Shaping a minibinder for the EutR DNA-binding domain

The target is the AraC/XylS-type helix-turn-helix domain of EutR, a transcriptional activator from Salmonella typhimurium: SRAREYVLENMSEPLTVLDLCNQLHVSRRTLQNAFHAILGIGPNAWLKRIRLNAVRRELISPWSQSATVKDAAMQWGFWHLGQFATDYQQLFAEKPSLTLHQ

The starting design is a 77-residue minibinder: SEEEEEEEWEEFLRRLQRIEERGSPDASYEALAAARQFLRRREARGAAGEGIVSEVLLAVLRFFKREQEAQMRREQQ

This is the structural model for those sequences.
């Protein structure tokens, strides 16, 4: 809805590790140490999961402006579509084309 | 004052709890926005020392962990 679009627009580019450091007022080293200690993964891996979830939400939304897997993936910063499909399937246990055509 | 800072901290934690209970797909972005707003307020009065910054970081990361675990349980069921 409008509230969701406003939130995404105000955080308009996909979040980066630098963005997390700036927003939380911490160094990259501090952020990496905390991520590994608490989440068991690094901040880059966590951000990739966030972007994959965003692609999935777009693929299942009837209101999405993206008509293809390629368009949705590229919108969220995935330029290597083969690697994207592998990462997507690893996280969600289904191919992105299946998600789109359900 | 210390009492005001404690009340702000407790309000921030309640905000995170409400975001978590609401269950929005944008919960992680909302938690980051709440943390940014809290740190901006502390910065405006010169009260954003390393201790509180570390506590905000930990609170946000524990929130992310709970969201990740909740999502995994839904995907498995």

The site is mostly helical. Its nonpolar residues include the target's Leu15, Leu20, Leu24, Ala34, Phe35, Ile38, Leu39, Trp46 and Phe92, and its polar ones include Arg4, Glu9, His25, Asn53 and Arg56. All structures and changes in binding here come from computation, not experiment. Each step mutates the incumbent, the best binder design so far, and is compared with it.

What does Lys65→Glu do in the binder's third helix? Predicted affinity decreases. The mutation reverses a charge, but neither version can be placed reliably on the target, so no contact explains the loss. The starting design remains the incumbent.

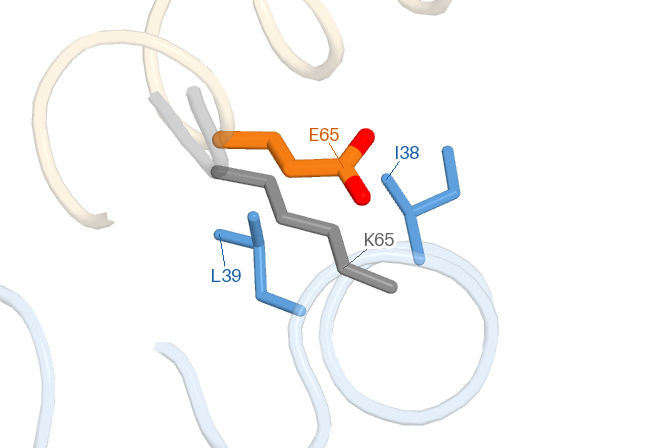
Lys65→Glu near target Ile38 and Leu39, with the old side chain gray, the new one orange and target residues blue. These views use one predicted model apiece and draw its polar contacts as dashes; the description keeps to bonds found in a majority of the models.

How does Ser28→Val, in the second helix, fare? It brings a predicted gain and is carried forward. The design now has a credible binding position, with Val28 against the target's Trp46. Replacing a small polar side chain with a branched hydrocarbon probably gives that aromatic ring a better partner.

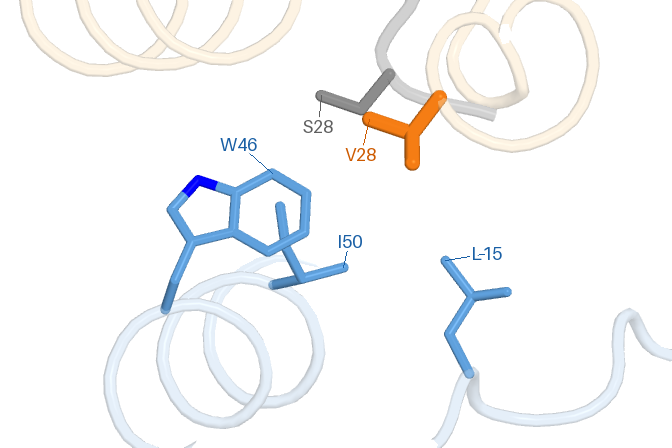
Ser28→Val with target Leu15, Trp46 and Ile50.

What happens when Leu58→Lys, Leu61→Phe and Glu75→Asp arrive together in the third helix? The variant scores below the incumbent, and its placement becomes uncertain. Leu58 lay against target Ile38, Leu61 against Ala34, Phe35 and Ile38, and Glu75 against Phe92. A charge or a bulky ring may fit that nonpolar patch poorly, but no single mutation can be blamed.

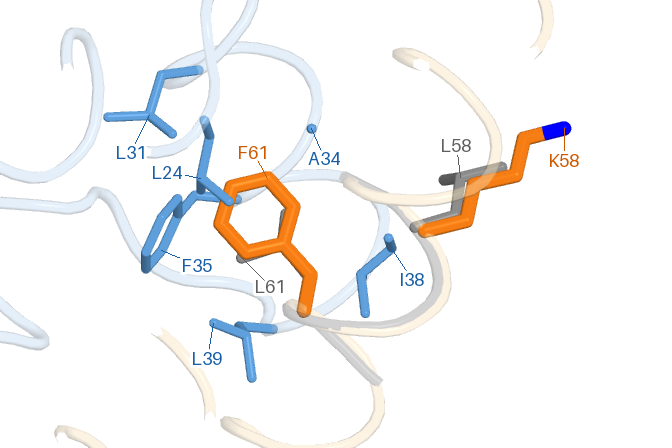
Leu61→Phe and Leu58→Lys, overlaid on the incumbent's pose, with target Ala34, Phe35 and Ile38.

Does Glu75→Gln make a difference? Predicted affinity is essentially unchanged, so the incumbent stays. Acid and amide are similar in size, and each rests against the target's Phe92. The binder's Gln71 picks up a hydrogen bond to target Asn53, with no evident net benefit.

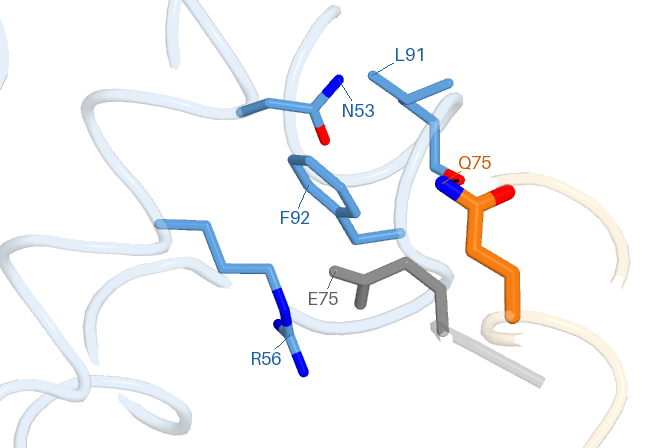
Glu75→Gln with target Asn53, Arg56 and Phe92.

How do Tyr29→Trp, Glu50→Ala and Phe64→Ile work out as a set? They produce a large predicted loss and leave no dependable model of the complex. Tyr29 in the second helix touched target Leu15. In the third, Phe64 met Phe35 and Trp46, while Glu50 had no consistent partner. Reshaping the aromatic contacts is a plausible cause, though the effects cannot be separated.

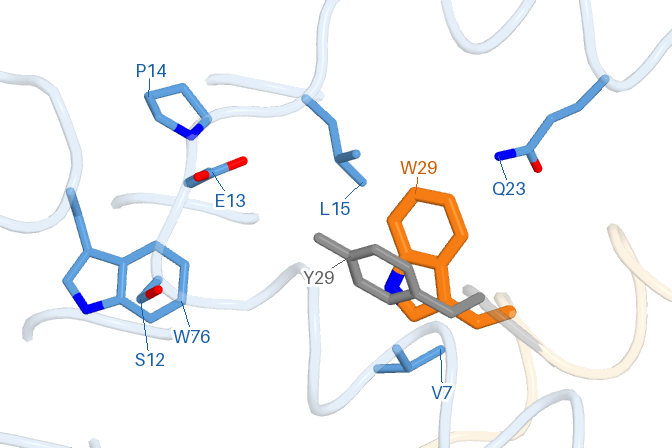
Tyr29→Trp with target Val7, Pro14 and Leu15.

What follows from Glu43→Asp in the second helix? The design is predicted to bind more weakly, and its position is no longer well defined. Glu43 lay against the target's His25 and hydrogen-bonded to it. Aspartate keeps the charge but is a methylene shorter, perhaps too short to do the same.

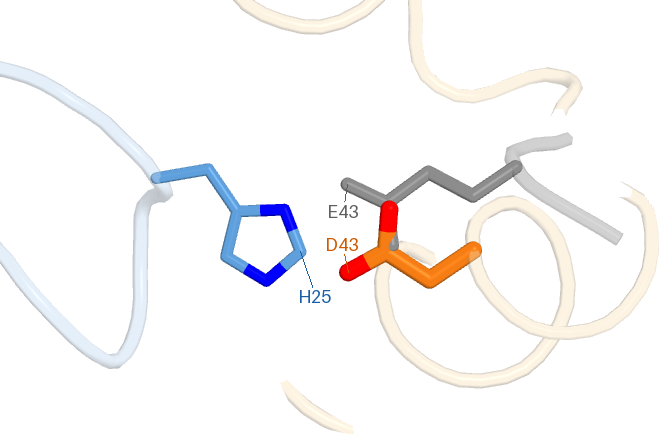
Glu43→Asp with target His25.

How does Phe64→Leu compare? It scores below the incumbent, with no settled binding position. Leucine is still hydrophobic, so the loss suggests that the target's Phe35 and Trp46 prefer the larger, flat surface of a ring.

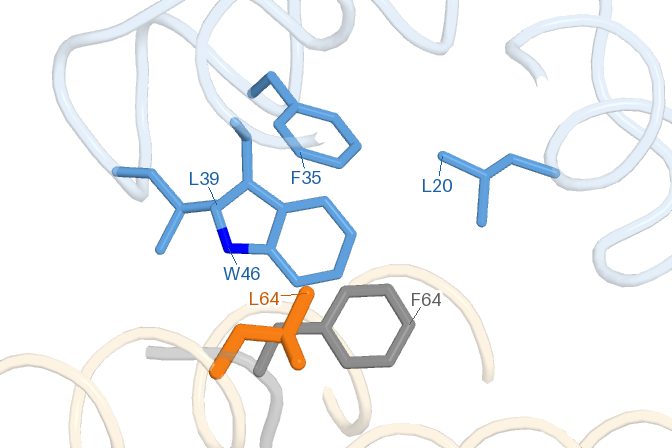
Phe64→Leu with target Leu20, Phe35, Leu39 and Trp46.

What is the joint effect of Leu39→Phe, Ala48→Ile and Gln71→Glu? Predicted affinity increases, and all three join the incumbent. Phe39, in the second helix, meets target Leu24 and His25 as leucine did, but with a broader face. Ile48, in a loop, just grazes His25, where alanine had no lasting contact. Glu71, in the third helix, loses glutamine's contact with target Asn53.

Extra nonpolar surface near His25 may help, but the credit cannot be divided. The binder's Glu43 also lets go of His25, so that hydrogen bond appears dispensable in this design.

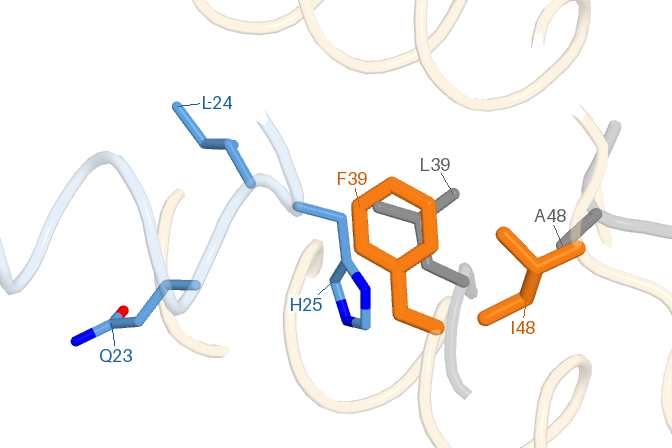
Leu39→Phe and Ala48→Ile with target Gln23, Leu24 and His25.

What does Val53→Phe do in the third helix? Predicted affinity decreases sharply. Both side chains touch the target's His25, and the binder's Leu57 even gains a contact with target Val26. The contacts do not explain the loss, although the ring may be too bulky for this spot.

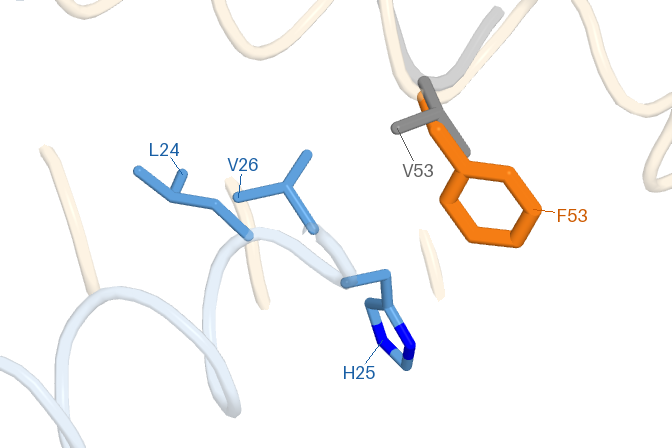
Val53→Phe with target Leu24, His25 and Val26.

Where do Ala35→Val, Phe39→Asn and Leu57→Tyr take the design? It scores far below the incumbent and cannot be positioned with confidence. The binder's Ala35 brushed target Leu24, Phe39 covered Leu24 and His25, and Leu57 sat against Ala34. Asparagine removes nonpolar surface while valine and tyrosine add bulk, and any of these could be responsible.

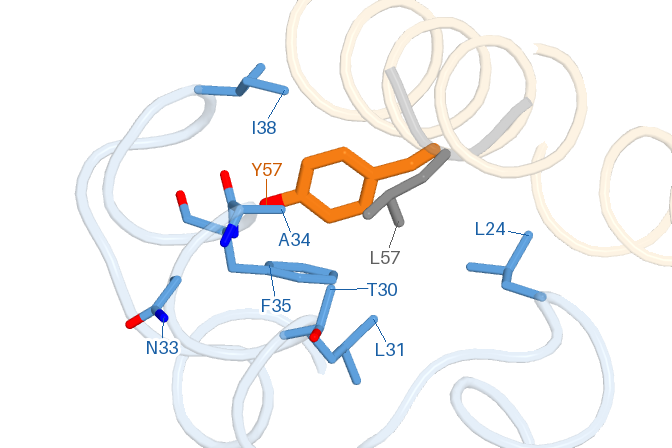
Leu57→Tyr, overlaid on the incumbent's pose, with target Thr30, Leu31 and Ala34.

How does the third helix respond to Leu61→Lys? The result is a large predicted loss, and the modelled complex becomes unreliable. Leucine nestled against the target's Ala34, Phe35 and Ile38. None of these can compensate a charge, so burying lysine there is probably costly.

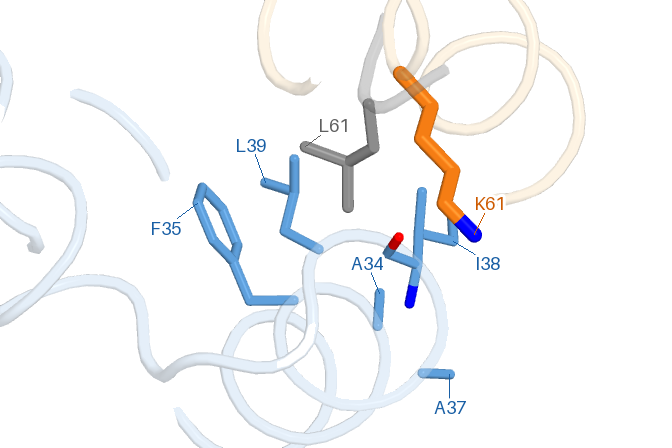
Leu61→Lys, overlaid on the incumbent's pose, with target Ala34, Phe35 and Ile38.

What does Lys65→Glu do on the present incumbent? This variant is predicted to bind much more weakly and has no clear placement. Lys65 lay against the target's Leu39, a contact that lysine's long hydrocarbon stem can supply. Glutamate's shorter stem and opposite charge may both matter, here as in the first step.

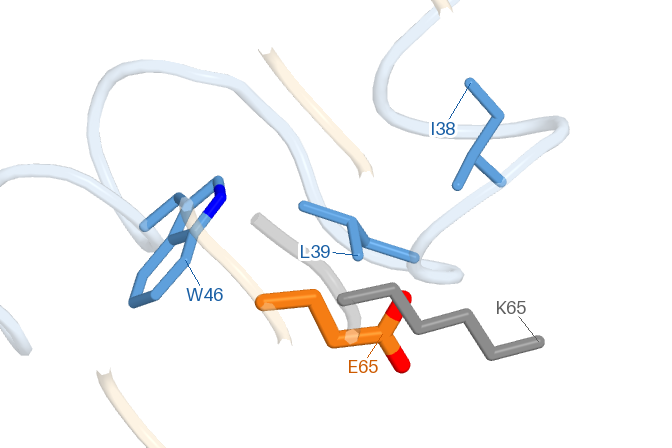
Lys65→Glu with target Ile38, Leu39 and Trp46.

And what does Glu75→Gln do in this background? It scores above the incumbent and is kept. Glu75 had come to form a salt bridge with the target's Arg56. Glutamine hydrogen-bonds to that arginine and also lies against Phe92, so a neutral amide may suit this mixed surface better. The same mutation made no real difference earlier, which suggests that its value depends on the rest of the binder.

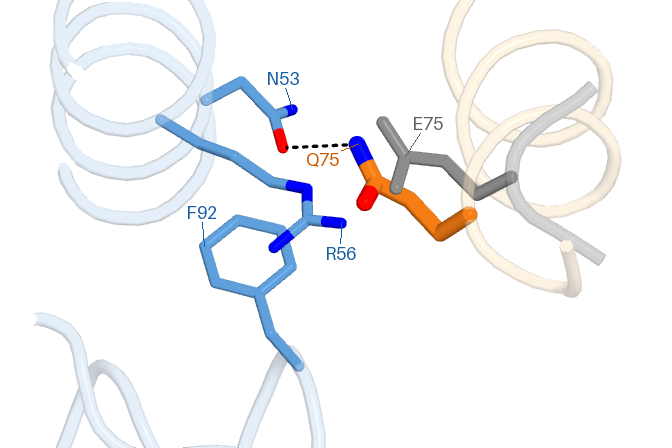
Glu75→Gln with target Asn53, Arg56 and Phe92.

What comes of Leu57→Gly in the third helix? Predicted affinity decreases greatly, and no trustworthy binding position remains. Glycine has no side chain to replace leucine against the target's Ala34. It also tends to destabilize helices, so both packing and fold may suffer.

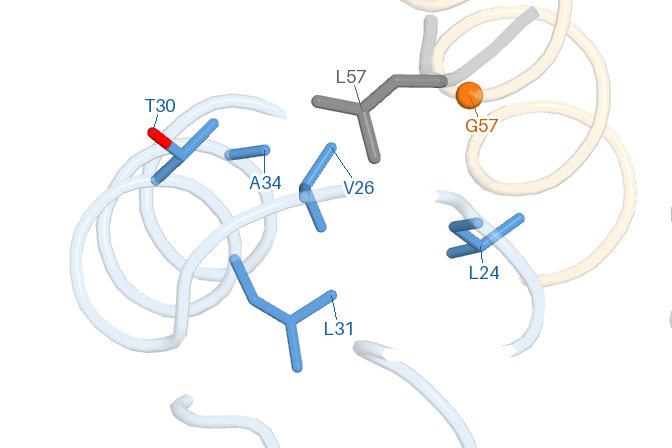
Leu57→Gly with target Val26, Leu31 and Ala34.

How do Leu32→Val, Ile48→Phe and Glu71→Ser fare together? They give a large predicted loss and an ill-defined complex. Leu32 reached from the second helix to target Leu15, Leu20 and Leu24. Ile48 skimmed His25, and Glu71 was by now touching target Asn53. Valine may be too short for that leucine cluster, but this step does not isolate it.

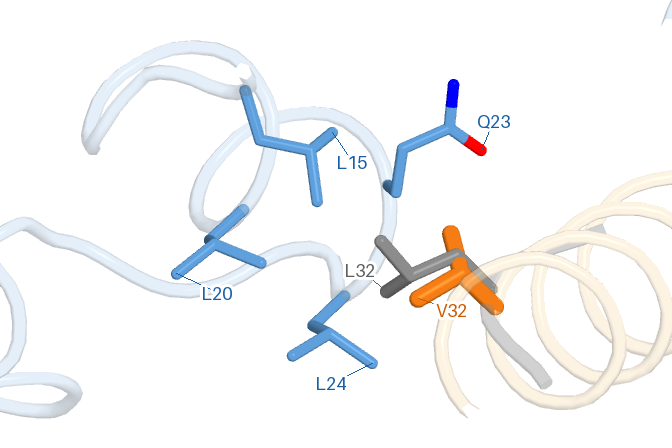
Leu32→Val, overlaid on the incumbent's pose, with target Leu15, Leu20 and Leu24.

What is the effect of Phe64→Lys? The variant scores far below the incumbent and lacks a convincing placement. The ring sat among the target's Phe35, Leu39 and Trp46. Lysine gives up the aromatic surface, as leucine did, and adds a charge, which probably makes the fit worse still.

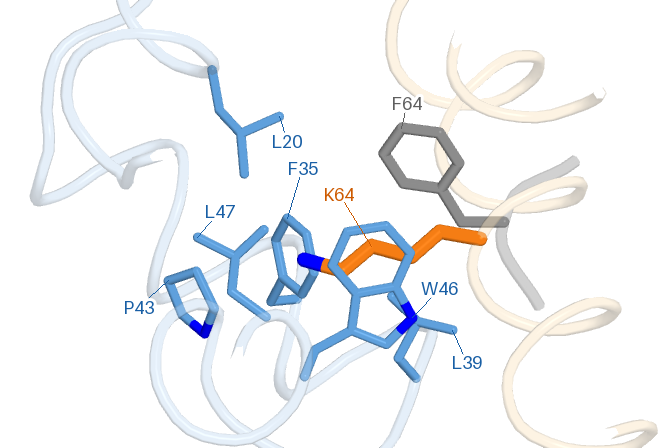
Phe64→Lys, overlaid on the incumbent's pose, with target Phe35, Leu39 and Trp46.

How does Val53→Thr turn out? The design is predicted to bind more tightly and becomes the incumbent. Threonine stays against the target's His25, and the new contacts lie elsewhere. The binder's Asp26 forms a salt bridge with target Arg4, while its Tyr29 meets Met11 and hydrogen-bonds to the backbone of Leu15.

Unlike phenylalanine, threonine keeps valine's size, and its hydroxyl may suit a histidine neighbor. A subtle shift in seating could account for the distant contacts.

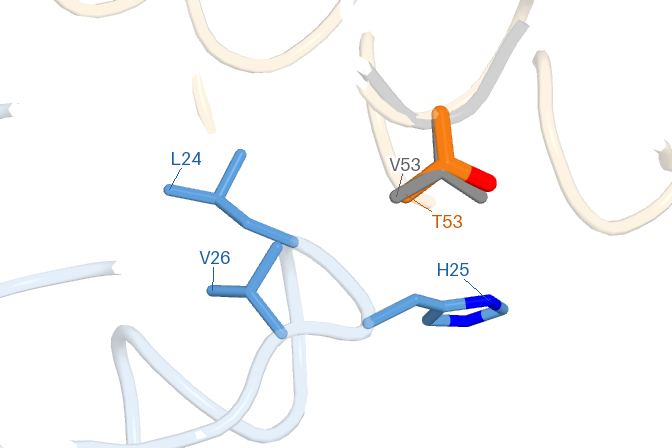
Val53→Thr with target Leu24, His25 and Val26.

What about Val56→Thr, the same exchange a turn further along the helix? Predicted affinity decreases. Valine lightly touched the target's Leu24, whereas threonine has no persistent partner. The binder also loses Asp26's salt bridge to Arg4, along with Tyr29's contact with Leu8 and its hydrogen bond to the Leu15 backbone. A hydroxyl may be less welcome beside leucine than beside histidine.

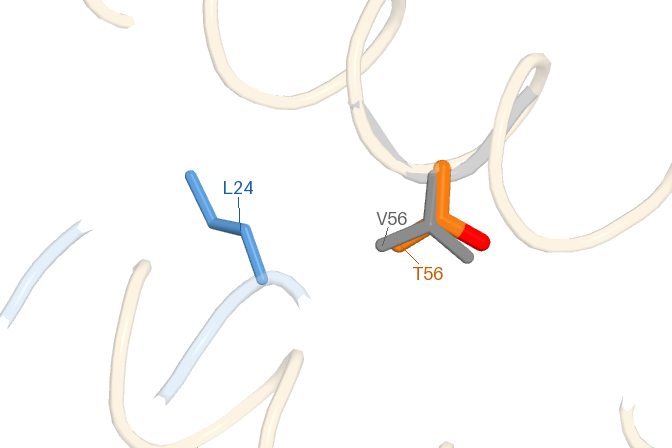
Val56→Thr with target Leu24.

What do Val56→Ala, Leu61→Phe and Phe64→Met do in combination? The variant is predicted to bind far more weakly, with its position in doubt. Val56 grazed target Leu24, Leu61 met Ala34, Phe35 and Ile38, and Phe64 met Leu20, Phe35, Leu39 and Trp46. All the replacements are nonpolar, which suggests that shape matters too, although their individual effects are unknown.

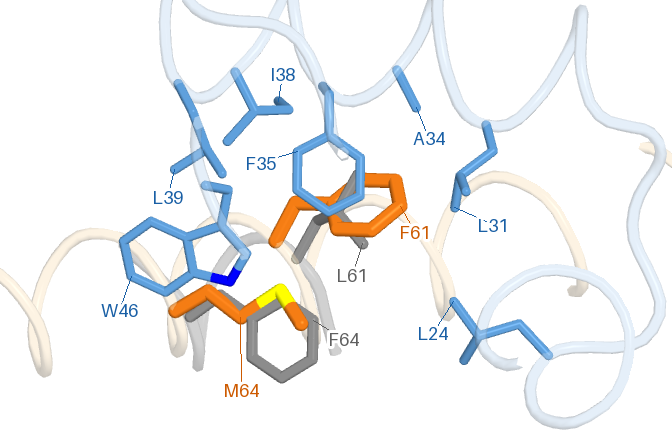
Leu61→Phe and Phe64→Met with target Ala34, Phe35, Ile38 and Trp46.

The best design overall carries Ser28→Val, Leu39→Phe, Ala48→Ile, Val53→Thr, Gln71→Glu and Glu75→Gln. It scores far above the start and has a confidently predicted interface: SEEEEEEEWEEFLRRLQRIEERGSPDAVYEALAAARQFFRRREARGAIGEGITSEVLLAVLRFFKREQEAEMRRQQQ

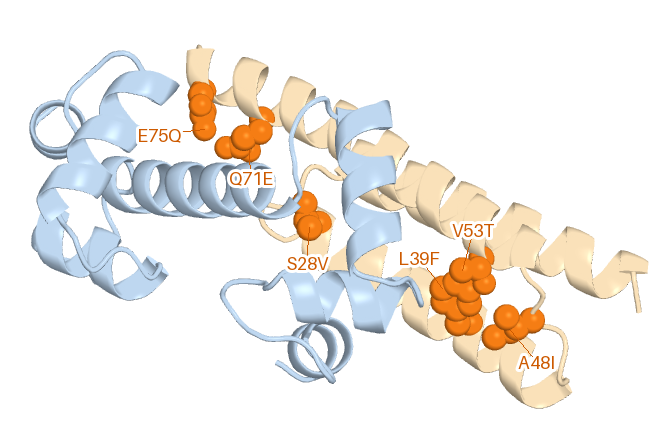
The final complex, with the target pale blue, the binder pale orange and side chains that differ from the start as orange spheres.

The predictions favor a closely fitted nonpolar face built from the binder's second and third helices. Position 28 suits valine against target Trp46, position 57 leucine against Ala34, and position 61 leucine against Ala34, Phe35 and Ile38. Position 64 favors an aromatic ring among Leu20, Phe35, Leu39 and Trp46, and position 65 prefers lysine to glutamate beside Leu39. The binder's Leu32, Phe39 and Leu58 extend this face, though none was tested alone.

Around it, the predictions favor compact threonine at binder position 53 beside target His25, valine at 56 near Leu24, and glutamine at 75 by Arg56 and Phe92. In the final model the binder's Asp26, Arg40 and Glu71 pair with target Arg4, Glu9 and Arg57, respectively, and its Tyr29 and Arg36 hydrogen-bond to the target's backbone. The changes to avoid, by these predictions, are charge at binder positions 61 and 64, a smaller side chain at 64, glycine at 57, bulk at 53 and a hydroxyl at 56.